# Reading a nanobody interface on ribosomal protein uL29

The binder covers a helical surface of bacterial large ribosomal subunit protein uL29, where exposed phenylalanines lie among aliphatic, polar and charged side chains.

Target sequence: MKVKDFREMNATELNQKIAVLKEELFNLRFQLATGQLENPMRIKEVKKSIARVKTIQREQEMKQA

Starting nanobody (VHH): EVQLAESGGGLVEPGGSLRLSCAASGRAISDLIMGWGRQAPGKQRELVATISIGGTTLYVDSVKGRFTISRDNAKNTVYLQMNSLKPEDTAVYYCNALEEDSISYDWGSWGQGTQVTVSS

Co-folded model of the target and the binder:
């Protein structure tokens, strides 16, 4: 999912997106720890997406200051 | 940082139940992922159950339907209700705490353990 897609989201949508991604990360970590995860790169992708959303949140907060 | 103290282990007959407790100190568990692992003699420690900050629970297949993890953030305590215990559940059970944003796949802090023995 690209940074541009997140920039069209409002504050509520960004918070919801972070919550969804964190829940996915929780599930993936459990799958890795129990030997069930086929693609460990998915964890890295989800972590990147969380970081991108948080960056956009900070940018929106700075625009409102 | 976080200190974890397990209790509630013991000797139980097959089919019996035990409730493990994990008291945390030094830090609130309200923003930590919590879990339970176990280590049987001669084996490596394995994750058994985990509970997210939001209360979502996950279990390994071997304990699904028999074990229930829960948390009480006000008491800074995590529980593992173990029902229908089997001899293969015999192990030292460890409580676990993990930062939500941890980059490591290392499961963070572990307690000292509590022995559960299911005699056949």
């Amino acid at each position: 999912m690209k940074v541009k897609d997140f920039r069209e989201m409002n504050a509520t949508e960004l918070n919801q997106k972070i919550a969804v991604l964190k829940e996915e990360l929780f599930n993936l970590r459990f799958q890795l720890a129990t030997g069930q995860l086929e693609n460990p790169m998915r964890i890295k992708e989800v972590k990147k997406s969380i970081a991108r959303v948080k960056t956009i949140q900070r940018e929106q907060e700075m625009k409102q200051a | 940082e976080v200190q974890l103290a397990e209790s509630g282990g013991g000797l139980v007959e097959p089919g019996g139940s035990l409730r493990l407790s994990c008291a945390a100190s030094g830090r609130a568990i309200s923003d930590l992922i919590m879990g339970w692992g176990r280590q049987a003699p001669g084996k490596q420690r394995e994750l058994v159950a985990t509970i997210s900050i939001g209360g979502t629970t996950l279990y390994v297949d071997s304990v699904k339907g028999r074990f229930t993890i829960s948390r009480d953030n006000a008491k800074n305590t995590v529980y593992l209700q173990m029902n229908s215990l089997k001899p293969e559940d015999t192990a030292v059970y460890y409580c676990n705490a993990l930062e939500e944003d941890s980059i490591s796949y290392d499961w963070g802090s572990w307690g000292q353990g509590t022995q559960v023995t299911v005699s056949s």

Every structure here, and every gain, loss or tie, is a computational estimate rather than a measurement. Numbering runs sequentially along each chain, not by an antibody scheme. Mutations are always in the binder, and each variant is built from and compared with the reference, the best design so far.

## 1. Positions 33 and 52

What follows from Ile33 to Leu in CDR1 with Ser52 to Ala in CDR2?

Result: The variant ranks lower. Both original residues rest against target Phe26, and the variant has no reliable pose. Moving a branch or removing a hydroxyl may spoil that fit.

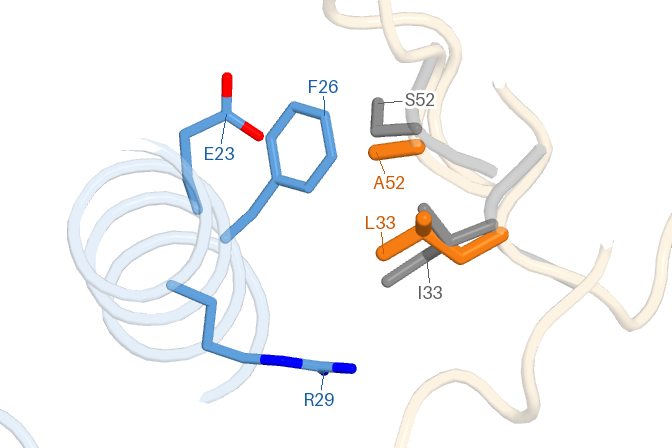
Ile33 to Leu and Ser52 to Ala near target Glu23, Phe26 and Arg29, with old side chains gray, new ones orange and target residues blue. Dashes in these pictures mark polar contacts in a single prediction; some don't hold up in repeat predictions, and the text doesn't count them.

## 2. Positions 33 and 105

How does Ile33 to Leu fare with Tyr105 to Pro in CDR3?

Result: It is a poorer predicted binder, with uncertain placement. Tyr105 lies against target Leu32 and Ile43, and proline has less reach and a constrained backbone. Leu33 could also be responsible.

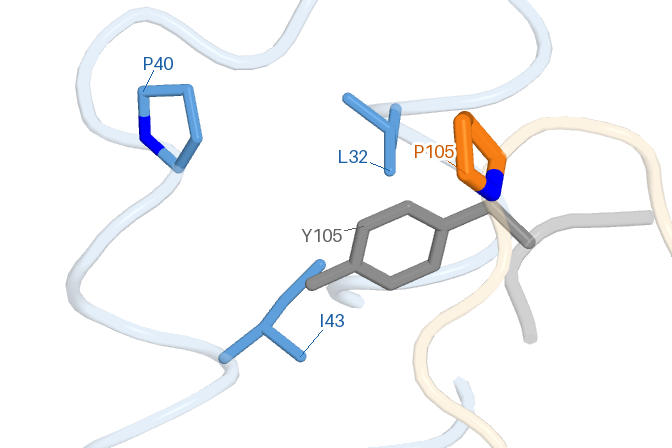
Tyr105 to Pro beside target Leu32, Pro40 and Ile43.

## 3. Positions 52 and 107

What happens with Ser52 to Met and Trp107 to Tyr?

Result: The variant scores far below the reference. Ser52 meets target Phe26, and Trp107 in CDR3 meets target Ala33. Methionine may be too bulky for serine's place, but no dependable pose confirms this.

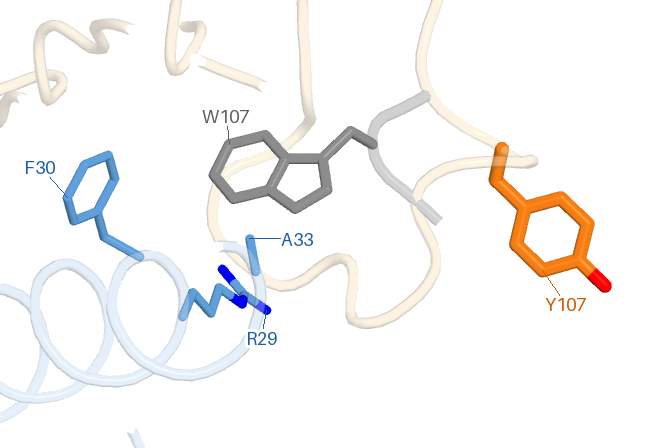
Trp107 to Tyr near target Arg29, Phe30 and Ala33, with the variant laid onto the earlier pose.

## 4. Positions 52 and 59

What is the effect of Ser52 to Asp with Tyr59 to Arg, both in CDR2?

Result: The pair is predicted to impair binding, and its contacts are unresolved. Aspartate could put a charge against target Phe26 and near acidic Glu23. Tyr59 only grazes target Phe30 in the reference.

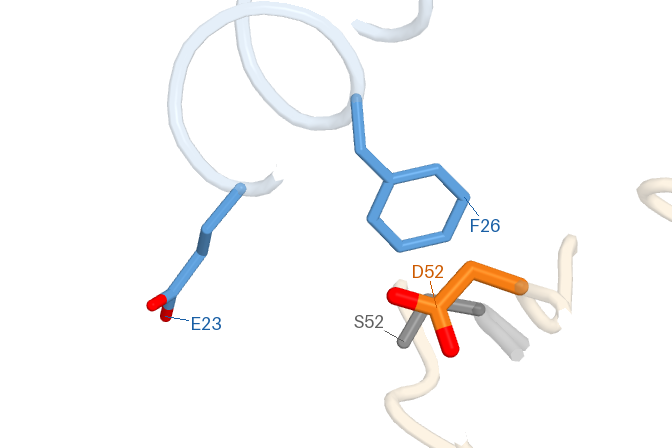
Ser52 to Asp beside target Glu23 and Phe26.

## 5. Positions 58 and 103

Where do Leu58 to Tyr in CDR2 and Ile103 to Val in CDR3 leave the design?

Result: It ranks much lower and lacks a trustworthy pose. Leu58 nestles against target Phe26, Asn27 and Phe30, where a ring may not fit. Ile103 merely brushes target Arg29 and Lys47.

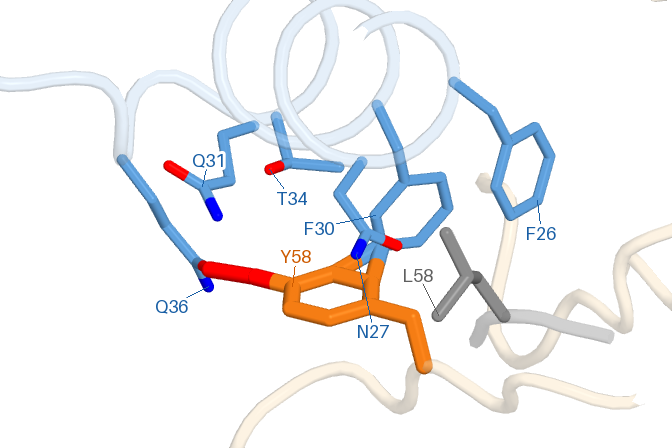
Leu58 to Tyr among target residues including Phe26, Asn27 and Phe30.

## 6. Positions 58 and 59

What if Leu58 to Tyr accompanies Tyr59 to Phe?

Result: The combination is predicted to be highly damaging, and its placement is unclear. Two large losses now share Tyr58, which suggests crowding at the target's phenylalanines, although neither isolates it.

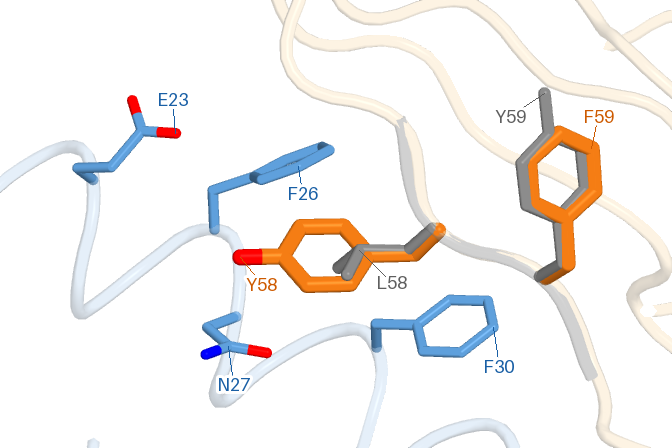
Leu58 to Tyr and Tyr59 to Phe near target Phe26 and Phe30, with the variant laid onto the earlier pose.

## 7. Positions 100 and 101

How do Glu100 to Gln and Asp101 to Gly in CDR3 compare with the reference?

Result: They score below it, with no firm pose. Glu100 forms a salt bridge with target Lys22, which neutral glutamine cannot make. Asp101 lightly touches target Arg29 and Lys54, so losing both acids plausibly weakens attraction to this basic patch.

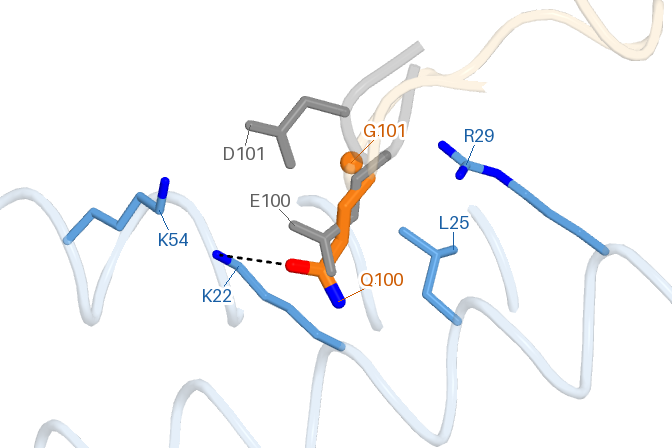
Glu100 to Gln and Asp101 to Gly near target Lys22, Arg29 and Lys54.

## 8. Positions 58 and 99

What comes of Leu58 to Val with Glu99 to Asp in CDR3?

Result: This variant is a poorer predicted binder and cannot be placed confidently. Valine may be too short to span target Phe26 and Phe30 as leucine does. Glu99, also shortened, makes only marginal contact with target Arg29.

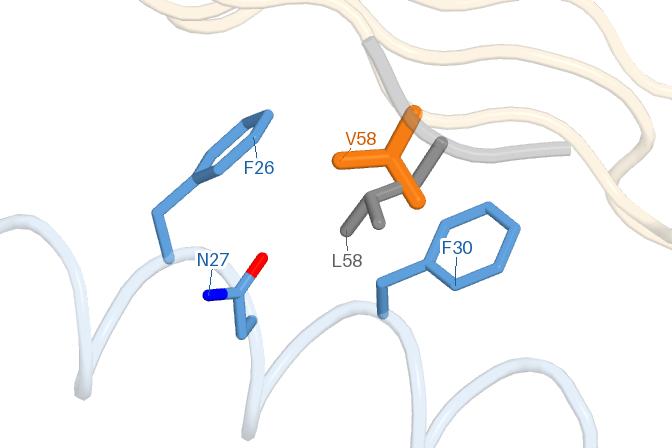
Leu58 to Val beside target Phe26, Asn27 and Phe30.

## 9. Positions 56 and 102

How does the design respond to Thr56 to Asp in CDR2 and Ser102 to Asp in CDR3?

Result: It ranks lower, and its pose is doubtful. Thr56 hydrogen-bonds to target Glu23, which an aspartate might repel. Ser102 reaches target Arg29 and Lys47 through backbone hydrogen bonds, so the role of its side chain is unclear.

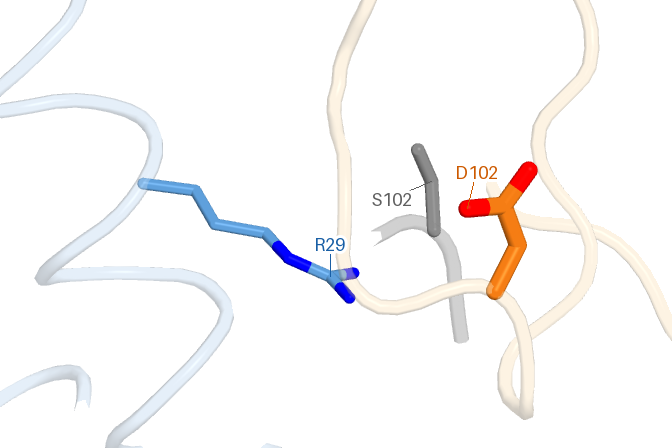
Ser102 to Asp beside target Arg29.

## 10. Positions 58 and 105

What do Leu58 to Asn and Tyr105 to Val do together?

Result: They are predicted to impair binding, leaving no credible pose. Polar asparagine seems a poor partner for the target's phenylalanines, and valine offers less surface than tyrosine to target Leu32 and Ile43.

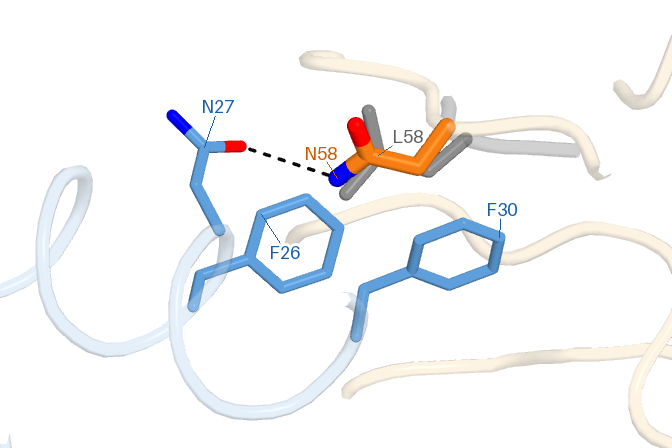
Leu58 to Asn beside target Phe26, Asn27 and Phe30.

## 11. Positions 51 and 52

How does Ile51 to Pro with Ser52 to Leu turn out?

Result: The variant scores far below the reference, with its placement unsettled. Ile51 hardly reaches target Phe26, but proline could distort the strand entering CDR2. Leucine joins smaller, larger and charged replacements for Ser52 in losing variants, hinting at a particular fit against that ring.

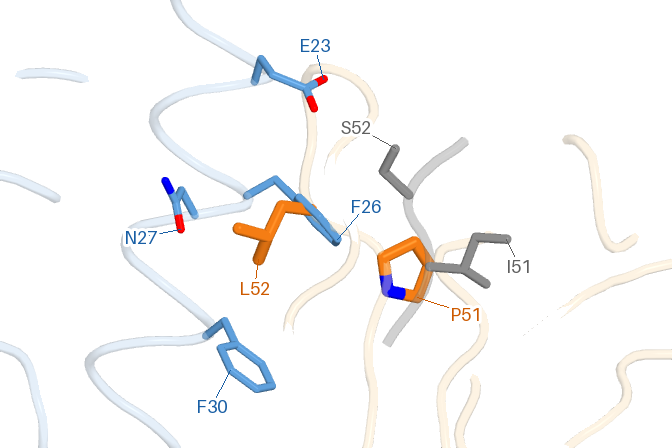
Ser52 to Leu and Ile51 to Pro near target Glu23 and Phe26, with the variant laid onto the earlier pose.

## 12. Positions 33 and 56

What happens when Ile33 to Leu is paired with Thr56 to Pro?

Result: It is a much poorer predicted binder, without a convincing pose. Proline lacks threonine's hydroxyl for bonding to target Glu23 and may bend CDR2. Leu33 could again disturb the contact with target Phe26.

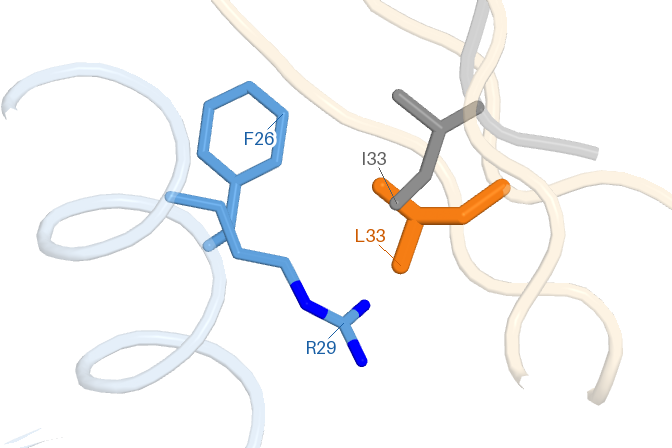
Ile33 to Leu beside target Phe26 and Arg29.

## 13. Positions 56 and 107

What follows from Thr56 to Arg with Trp107 to Glu?

Result: The variant ranks far higher and becomes the reference, carrying both mutations forward. Arg56 still lies against target Glu23 and Phe26, but now forms a salt bridge with Glu23 and a hydrogen bond to target Asn27. Glu107 gives up tryptophan's contact with target Ala33 and finds no lasting partner. Charge pairing is a plausible explanation, consistent with the Asp56 and Pro56 variants, but neither mutation is tested alone.

Elsewhere, binder Leu98 and Tyr105 gain contact with target Arg29, and binder Ile103 with target Ile43. Binder Leu58, Ser102 and Tyr105 let go of target Asn27, Lys47 and Leu32, respectively.

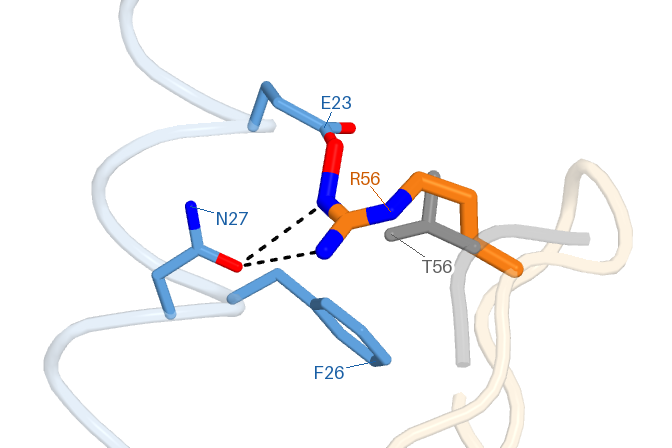
Thr56 to Arg beside target Glu23, Phe26 and Asn27.

## 14. Positions 59 and 100

How do Tyr59 to Glu and Glu100 to Asp fare?

Result: The pair is predicted to improve binding, and both mutations enter the reference. Asp100 keeps the packing and salt bridge with target Lys22 and the backbone hydrogen bond to target Arg29. Glu59, like tyrosine, only skims target Phe30.

These unchanged contacts do not explain the gain, which may come from adjustments elsewhere. Binder Val60 now meets target Phe30, and binder Tyr105 hydrogen-bonds to that residue's backbone, while binder Arg56 loses its packing on target Glu23 but keeps the salt bridge.

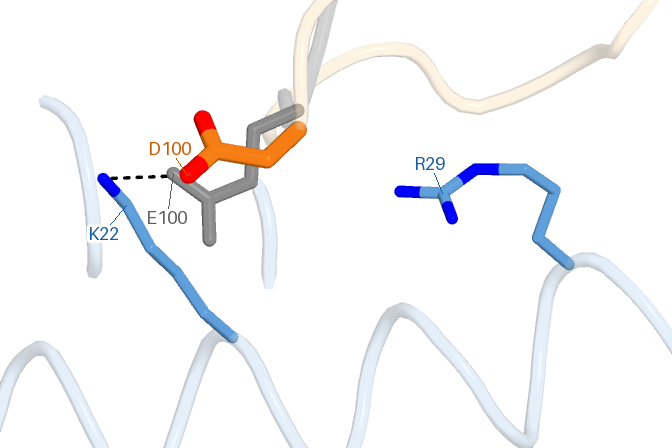
Glu100 to Asp beside target Lys22 and Arg29.

## 15. Positions 98 and 103

What is the effect of Leu98 to Ile with Ile103 to Val in CDR3?

Result: The pair is predicted to be tolerated, ranking about level, so the reference stays. Ile98 still meets target Arg29, and Val103 still meets target Ile43 and Lys47. Similar aliphatic groups apparently suffice, which casts further suspicion on Tyr58 in variant 5.

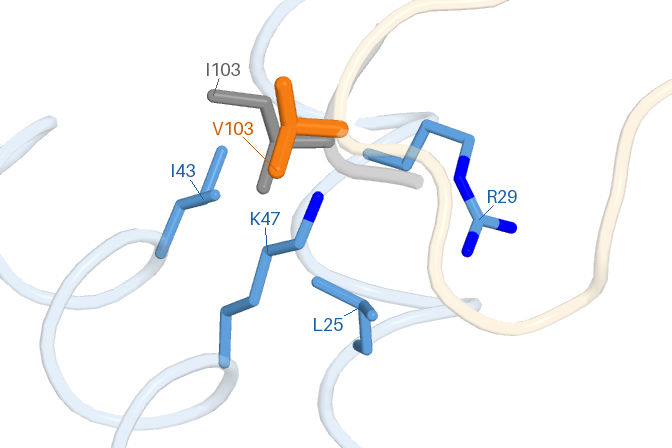
Ile103 to Val near target Arg29, Ile43 and Lys47.

## 16. Positions 103 and 105

What comes of Ile103 to Pro with Tyr105 to Val?

Result: The variant scores below the reference and is not kept. Pro103 loses hold of target Ile43 and Lys47. Val105 touches target Lys44 in place of tyrosine's partners Arg29, Phe30 and Ala33, and the hydrogen bond to Phe30 disappears.

The pose shifts, separating binder Leu47 from target Phe30 and breaking backbone hydrogen bonds from binder Asp100 and Asp101 to target Arg29 and Lys47. Binder Asp31 and Ile33 gain contacts with target Lys22 and Leu25, but binder Arg27 approaches the like charge of target Lys54. The original pair may therefore anchor CDR3.

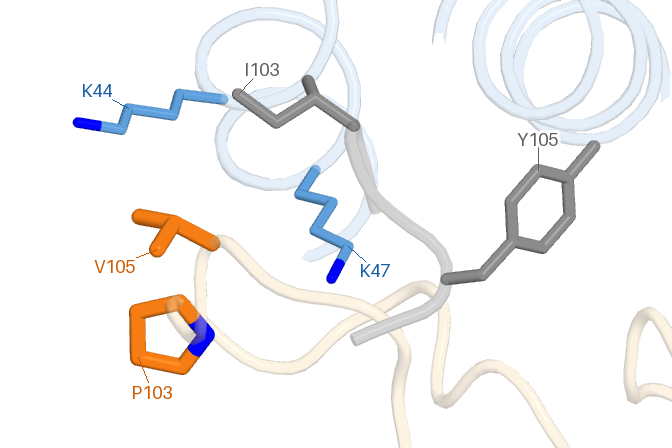
Tyr105 to Val and Ile103 to Pro near target Lys44 and Lys47, with the old binder laid onto the new pose.

## What the predictions favor

The best design is variant 14, combining Thr56 to Arg, Tyr59 to Glu, Glu100 to Asp and Trp107 to Glu. It ranks far above the start, with moderate confidence in its modelled interface.

Final sequence: EVQLAESGGGLVEPGGSLRLSCAASGRAISDLIMGWGRQAPGKQRELVATISIGGRTLEVDSVKGRFTISRDNAKNTVYLQMNSLKPEDTAVYYCNALEDDSISYDEGSWGQGTQVTVSS

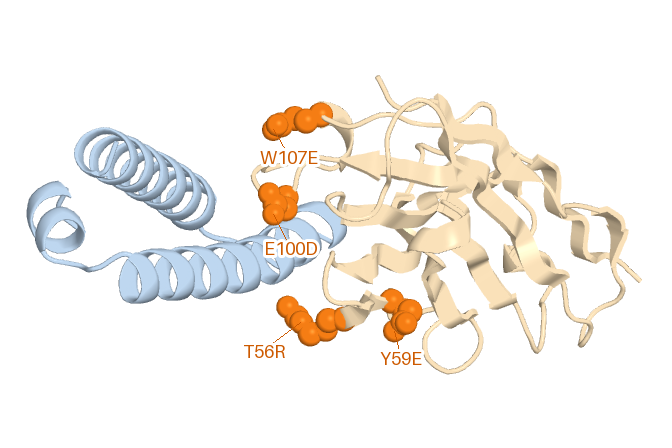
The final complex, with the target pale blue, the binder pale orange and side chains that differ from the start as orange spheres.

The predictions favor close packing around target Phe26 and Phe30, supplied by binder Ile33, Thr50, Ser52 and Leu58 with framework Leu47 and Val60. Around this core they favor complementary charges: binder Arg56 for target Glu23, and acids at 100 and 101 for target Lys22 and Lys54. CDR3 adds backbone hydrogen bonds to target Arg29 and Lys47, aliphatic side chains at 98 and 103, and Tyr105 against target Arg29, Phe30 and Ala33. Binder positions 59 and 107 need not be aromatic.

Because mutations come in pairs, individual cautions remain inferences. The predictions discourage replacing binder Ile33, Ser52, Leu58 or Tyr105, placing an acid at 56, removing the acids at 100 and 101, and introducing proline at 51, 56, 103 or 105.